Student: What is the target?

Tutor: A DUF3168 domain-containing protein from a marine sediment metagenome, possibly just one domain of it.

Student: Here is the target sequence: MKTTFDINDIFYPMLNTALVLGKLDGGRIYRNKKPLNSELQDIVIIPLSNYNGDEIINDATFMVNCYCKNFNNGTPDIAKLRLIAEAVIKKIEEYNNTSNYYVFNIVNQILLNDVDQKSMSYINLRVSCFIEK

And the starting minibinder, of 75 residues: SPLTEDEKYKYALEAFKEVTDTNPDFDAEDYTDDEVRAVFEESVKKEDTSDFSPNGMVSFMAFAFSTYMKEKLAQ

In silico complex, binder last:
């Protein structure tokens, strides 16, 4: 059985590509936390330790928070948030189409306000990883 | 700085509010304070949240509440 740390070594490089970075407009992909007060289009990957013991197919879960600055009136910039999220989803789909061992599924998507910076919003993607042999 | 347990619960309440405010299928009045706390306690029991940022905590709990609410509606 592999840990979430092993699978995170696959998942982070999967997203850290020109396709995704090209949508970030100077932002970066971070593990766990982004810089305080950043208003850039950043992505934060948060690995979850979702271990159930004897279940072979439930090995890892990640949250992927994709950030973007709101319009001046405070509403989320849905078009930019969608472009970032779609690039992430596209890389996941590309990986799944070429992998023989791991499958990454988008389990949920939700739009949230940044609680630390009211000028920002993010899309949270919930991604589960299964090992198929 | 790590979130205290009280801060984690405060952010869980923010997540609950976001889920019920943004989804017309979920009405905050249908859930007791005890239910909300129980979902929070079960969620943090099964996950190491010691390094979560405020947004990490909110996004984690938004999924937990939305899952709980969907399952309750399906009963």
């Amino acid at each position: 059985m592999k840990t979430t740390f092993d699978i995170n070594d696959i998942f982070y490089p999967m997203l850290n590509t020109a396709l995704v970075l090209g949508k970030l407009d100077g932002g970066r992909i971070y593990r766990n936390k982004k810089p305080l007060n950043s208003e850039l289009q950043d992505i934060v990957i948060i690995p979850l330790s979702n271990y159930n013991g004897d279940e072979i197919i439930n090995d890892a879960t990640f949250m992927v928070n994709c950030y973007c600055k709101n319009f001046n009136n405070g509403t989320p910039d849905i078009a930019k948030l969608r472009l970032i999220a779609e690039a992430v989803i596209k890389k996941i789909e590309e990986y799944n189409n070429t992998s023989n061992y791991y499958v990454f599924n988008i389990v949920n998507q939700i739009l949230l306000n940044d609680v630390d910076q009211k000028s920002m919003s993010y899309i949270n993607l919930r991604v589960s990883c299964f090992i198929e042999k | 700085s790590p979130l205290t347990e009280d801060e984690k619960y405060k952010y869980a309440l923010e997540a609950f509010k976001e889920v019920t405010d943004t989804n017309p299928d979920f009405d905050a009045e249908d859930y007791t304070d005890d239910e909300v706390r129980a979902v929070f306690e079960e969620s943090v029991k099964k996950e190491d949240t010691s390094d979560f940022s405020p947004n990490g905590m909110v996004s984690f709990m938004a999924f937990a509440f939305s899952t709980y609410m969907k399952e309750k509606l399906a009963q």

Where does it sit?

Tutor: Across the target's strands, around M63, L112 and Y122, and on loops bearing L48 and V115. It uses its first and third helices and the loop before the third. Every structure and outcome here is predicted by a model, with no binding measured. Each trial mutates the parent, the best design so far.

Student: The first trial combines K46M, in the second helix, with E47S, in the loop. Which direction does binding take?

Tutor: No directional change is predicted, so the parent stays. E47 lies against target L48 and S49 and hydrogen-bonds to S49. Both new residues merely graze the target's S49 to Y51 stretch, suggesting that those bonds are dispensable.

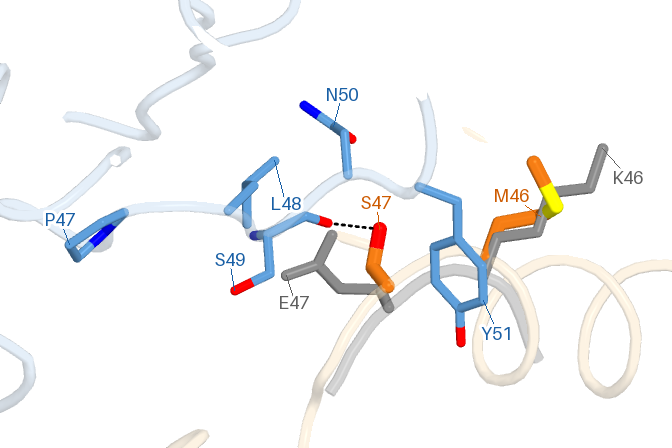
K46M and E47S near target L48, S49 and Y51, with old side chains gray, new ones orange and target residues blue. Here and below, any dashes link polar atoms that lie close in one sampled model; the text follows the consensus of the predictions, so the two can differ.

Student: How does binding shift, if at all, with F52L in the loop?

Tutor: It shows no real shift in the prediction, and F52 stays. The ring rests on target I46 and L48, which the smaller leucine only brushes. Looser hydrophobic contact seems tolerable here.

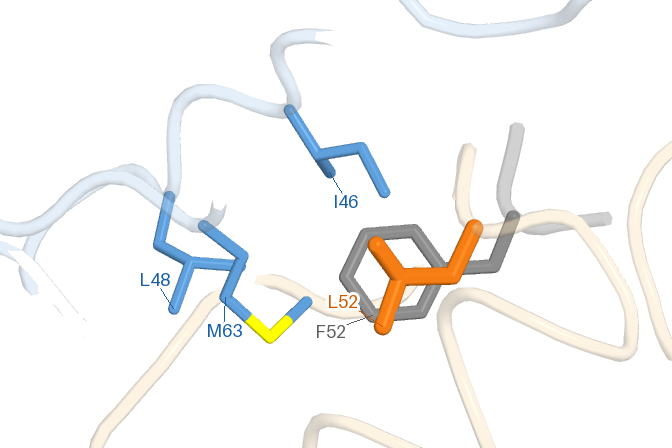
F52L beside target I46, L48 and M63.

Student: Does F63N, in the third helix, hold the target more tightly?

Tutor: Seemingly not; its predicted grip loosens greatly. Phenylalanine covers target V107, N108 and R126. Asparagine adds hydrogen bonds to target N108 and N124 but leaves V107. Those bonds apparently cannot replace a broad aromatic surface.

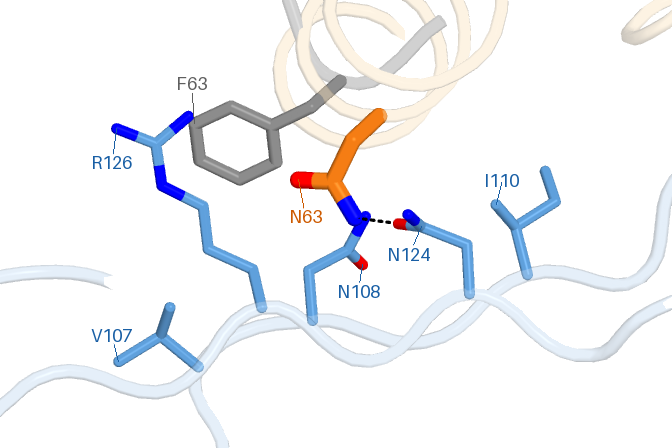
F63N among target V107, N108, N124 and R126.

Student: Which way does binding go with E47L plus F60Y, in the third helix?

Tutor: Sharply downward, as modelled. The parent's E47 meets target L48 and S49, and its F60 nestles against target L48 and M63. The variant cannot be placed reliably. A hydroxyl may suit that greasy patch poorly, but neither mutation is tested alone.

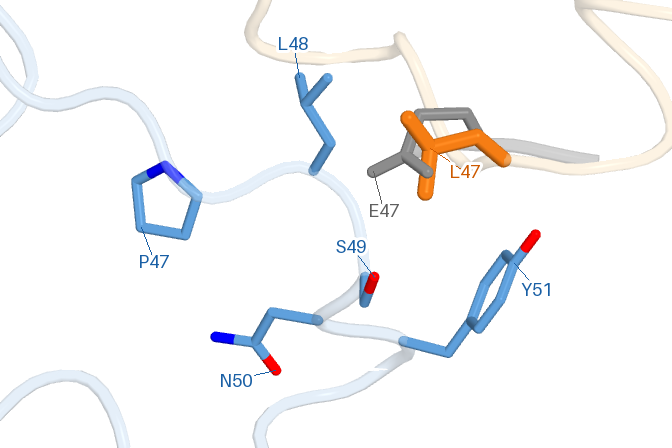
E47L near target L48 and S49.

Student: What shift comes with Y11W in the first helix and P54Y in the third?

Tutor: A large downward one is predicted. The new rings keep the old partners, target V115 for position 11 and D116 for position 54, while binder E18 slips off target L112. The contacts do little to explain so large a drop.

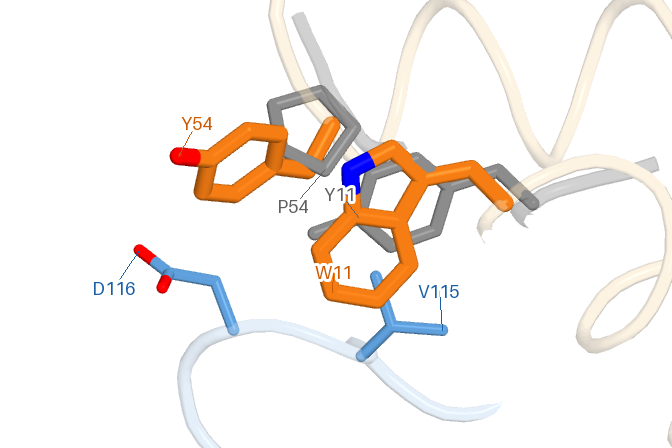
Y11W and P54Y beside target V115 and D116.

Student: Is the hold tighter with S53Y, in the loop, and F63Y?

Tutor: Seemingly yes; predicted binding improves, and this becomes the parent. Serine hardly reaches target K33, whereas Y53 lies against it, and an aromatic face suits lysine's long chain. Y63 keeps a ring on target N108 and R126. The backbone of binder D48 also gains a hydrogen bond to target S49. Credit belongs to the pair of mutations.

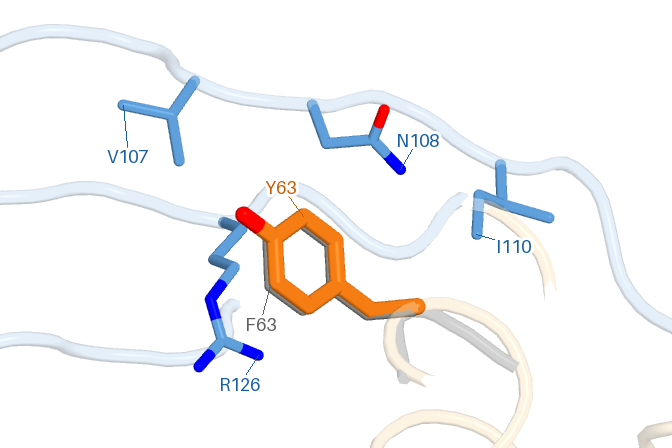
F63Y near target V107, N108 and R126.

Student: Give me the direction for E18Q, in the first helix.

Tutor: Upward: computed binding improves, and Q18 is carried forward. In this parent, glutamate simply rests on target L112. Glutamine retains that contact, adds target N113 and hydrogen-bonds to its backbone. Unlike a carboxylate, the neutral amide can both donate and accept hydrogen bonds, which may explain the gain.

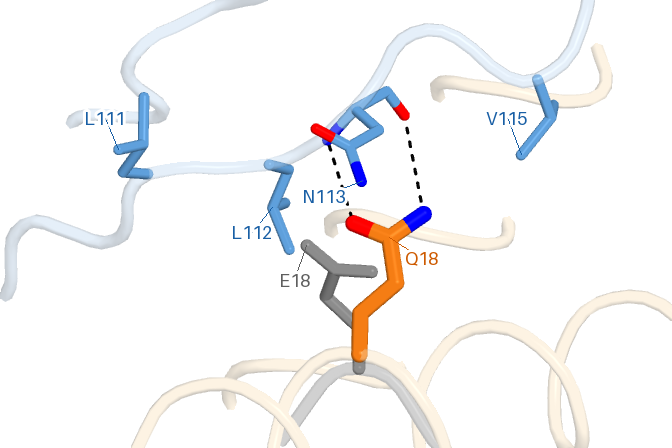
E18Q beside target L112 and N113.

Student: How does binding shift with E47M and, in the third helix, N55Q?

Tutor: It shifts far downward in the model. N55 hydrogen-bonds to target Y67, D114 and the V115 backbone, while its own backbone bonds to target Y122. The longer glutamine bonds only to D114 and D116. M47 stays against the target but gives up its bonds to S49, and neighboring binder residues form new ones. Since E47S was tolerated, I suspect the disrupted N55 network.

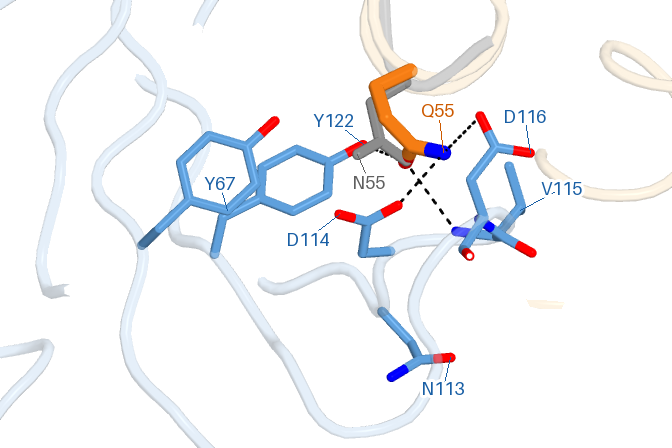
N55Q among target Y67, D114, V115, D116 and Y122.

Student: Does S59R, in the third helix, tighten the grip?

Tutor: Seemingly not; the predicted hold is much looser. Serine fits against target Y122 and N124 and hydrogen-bonds to N65. Arginine reaches target M63, L112 and Y122, but the binder moves and its E47 loses target L48 and S49. There is probably too little room.

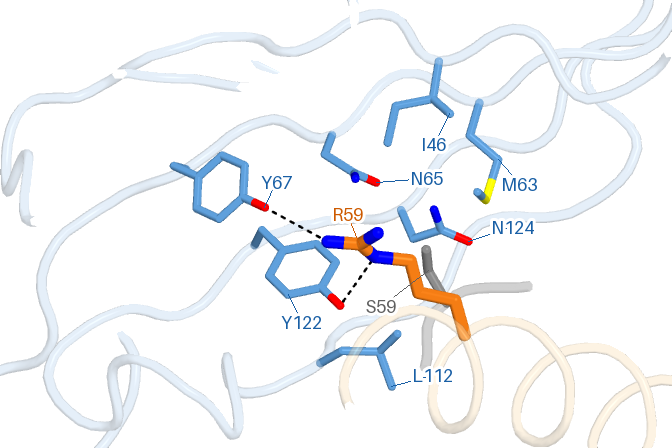
S59R among target M63, N65, L112, Y122 and N124.

Student: In which direction do Q18Y and Y63H take binding?

Tutor: Downward: it is expected to deteriorate badly. Y18 trades the hydrogen bond with the target's N113 backbone for one with L111's. The smaller, more polar H63 keeps target N108 and R126 but loses V107, and binder E14 leaves target V115. Either mutation could be responsible.

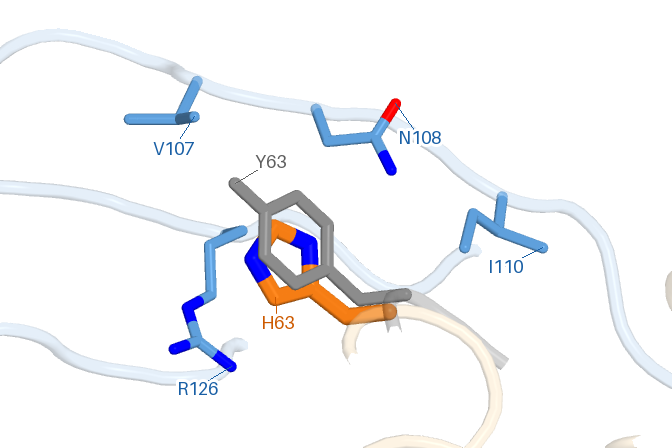
Y63H near target V107, N108 and R126.

Student: Is there any shift with N55H and V58S, both in the third helix?

Tutor: A steep downward one is computed, with no dependable placement for the binder. In the parent, N55 ties into the target around D114, and V58 gives target V115 a hydrophobic partner. Histidine changes the bonding geometry and serine removes nonpolar surface, so both may contribute.

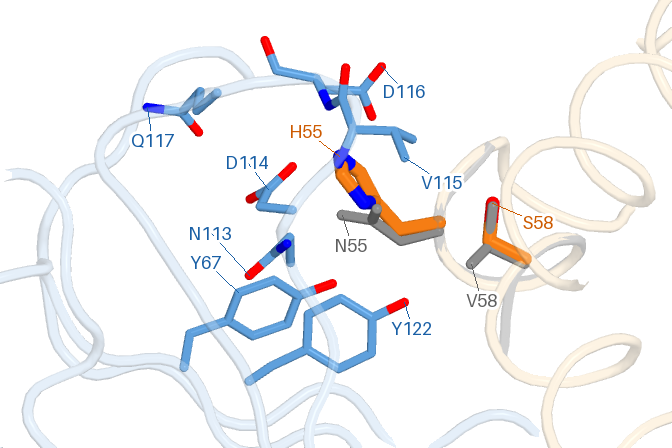
N55H and V58S laid onto the parent's pose, near target Y67, D114, V115 and Y122.

Student: Does Q18Y together with Y63D hold on more tightly?

Tutor: Seemingly not; the predicted grip weakens drastically, and the pose is too uncertain to read. The mutations remove the amide that bonds to target N113 and the ring covering V107, N108 and R126. Aspartate might pair with that arginine in principle, but nothing here supports it.

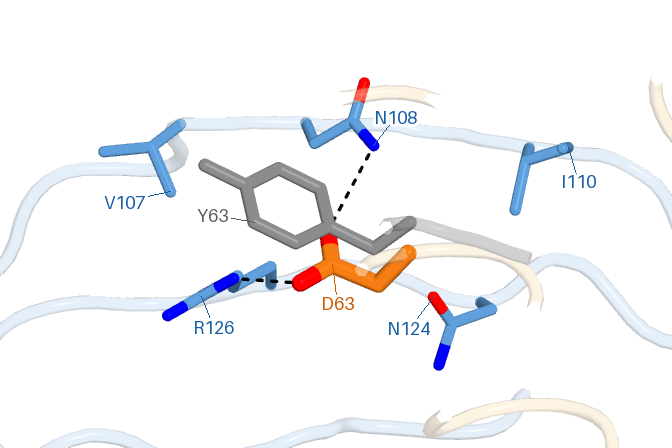
Y63D near target V107, N108 and R126.

Student: What is the direction for S59L?

Tutor: Strongly downward, by prediction. Leucine touches target L112 and N124 but gives up serine's bond to N65. The binder is displaced, and despite new contacts through its N55 and Y63, its E47 comes off the target. With arginine and leucine both moving the pose, size looks like the shared problem.

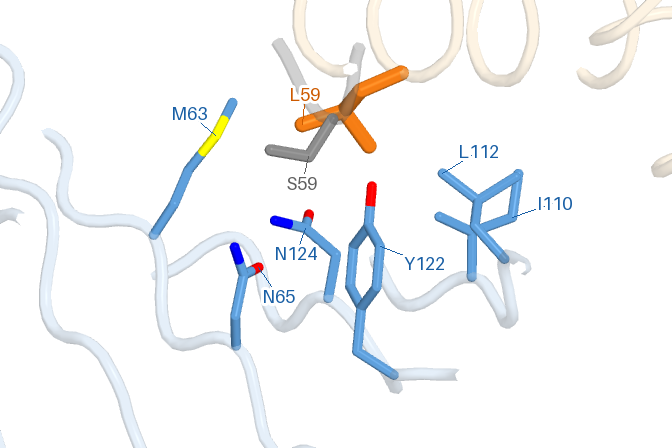
S59L among target N65, L112, Y122 and N124.

Student: How does binding shift with Q18Y and, in the third helix, A64D?

Tutor: It shifts downward in the model. Y18 spreads over target L111, L112 and N113 without glutamine's backbone hydrogen bond. A64 has no lasting target contact, and aspartate only skims target R126. Every variant with Q18Y fares worse, though each carries another mutation.

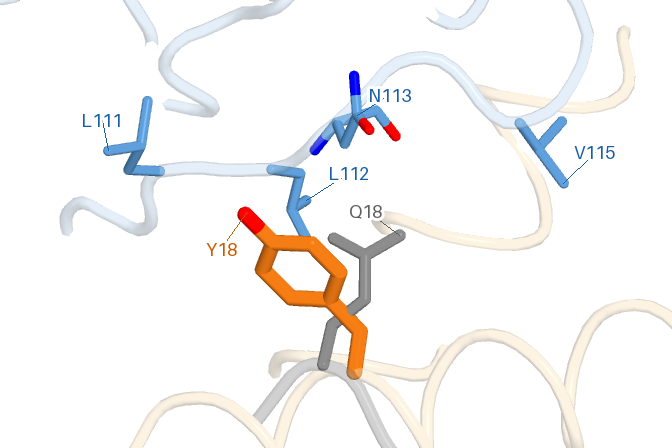
Q18Y beside target L111, L112 and N113.

Student: Does D51G, in the loop, give a firmer hold?

Tutor: Seemingly not; its predicted grip stays similar, and the parent is retained. Neither residue makes steady contact with the target, so this side chain appears to matter little.

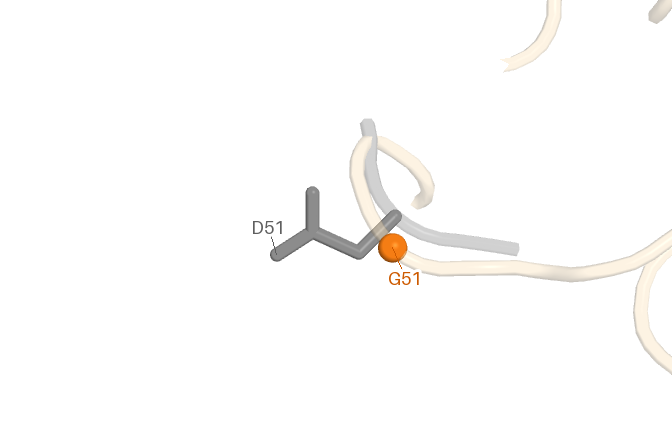
D51G, with no target residue close enough to draw.

Student: Which way does binding move with D48G in the loop and S66I in the third helix?

Tutor: Upward: modelled binding improves, making this the parent. S66 has no consistent partner, whereas isoleucine settles on target I110, a natural hydrophobic match. Position 48 only grazes target S49 either way, and binder E47 lets go of S49. The I110 contact is a plausible cause, but glycine's added flexibility could also help.

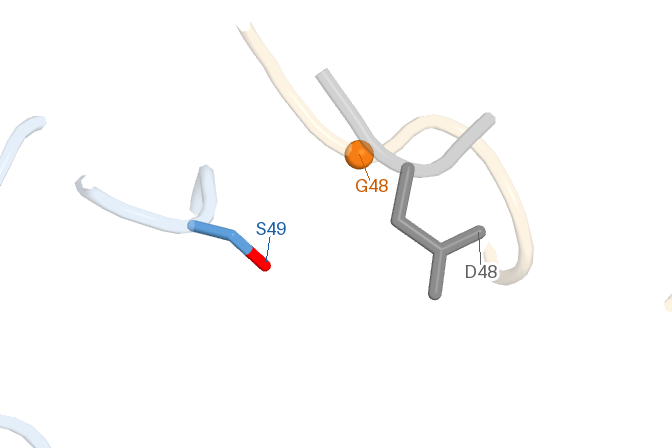
D48G near target S49.

Student: What shift, if any, follows N55Y?

Tutor: A large downward shift is predicted. Tyrosine reaches target K33 and I46 and bonds to the K34 backbone. It keeps the backbone link to target Y122 but loses the hydrogen bonds to Y67, D114 and V115. This mutation comes alone, so it is the clearest sign that asparagine's fit matters more than added bulk.

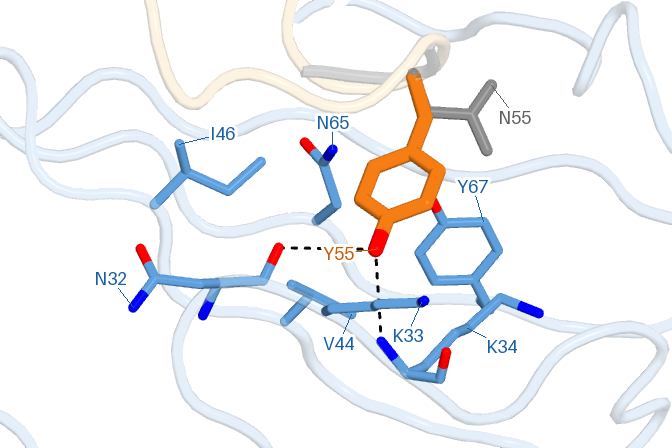
N55Y among target K33, K34, I46 and Y67.

Student: Does F52R hold the target more tightly?

Tutor: Seemingly not; its grip loosens in the prediction. F52 covers target I46, L48 and M63, while arginine finds no stable contact, although binder Y53 now touches I46. Given that leucine was tolerated, this patch seems to prefer a hydrophobic partner.

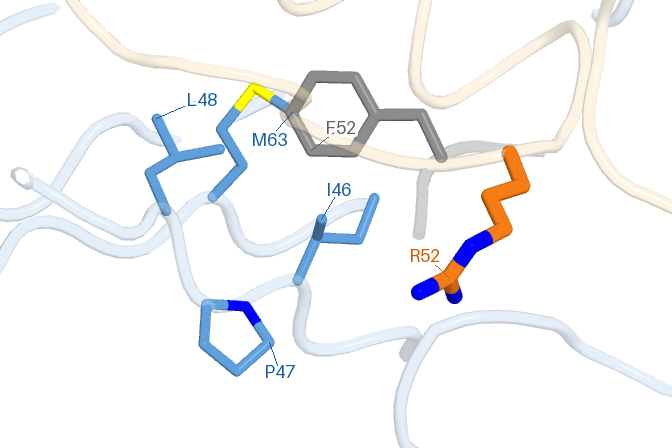
F52R near target I46, L48 and M63.

Student: Which design is best overall?

Tutor: The one carrying E18Q, D48G, S53Y, F63Y and S66I. It is predicted to bind far better than the start, with a confidently modelled interface.

Its sequence is: SPLTEDEKYKYALEAFKQVTDTNPDFDAEDYTDDEVRAVFEESVKKEGTSDFYPNGMVSFMAYAFITYMKEKLAQ

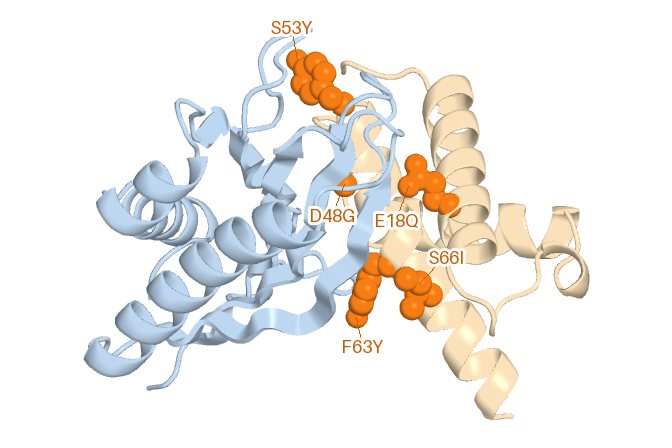
The final complex, with the target pale blue, the binder pale orange and side chains that differ from the start as orange spheres.

Student: So what does this target want from a binder?

Tutor: The predictions favor a close polar fit surrounded by hydrophobic and aromatic contacts. They favor asparagine at binder position 55, bonding to target Y67, D114 and V115, a small serine at 59 against Y122 and N124, and glutamine at 18 for the N113 backbone.

Around these, they favor phenylalanine or tyrosine at 63, over target V107, N108 and R126, and a hydrophobic residue at 52, which shares the patch around target L48 and M63 with binder F60. Binder Y11 and V58 cover target V115, while Y53 on target K33 and I66 on target I110 extend the interface, though none of these is tested alone. Binder D51 and the bonds from E47 appear dispensable.

The changes to avoid, by these predictions, are larger side chains at 55 or 59, small polar ones at 63, and arginine at 52.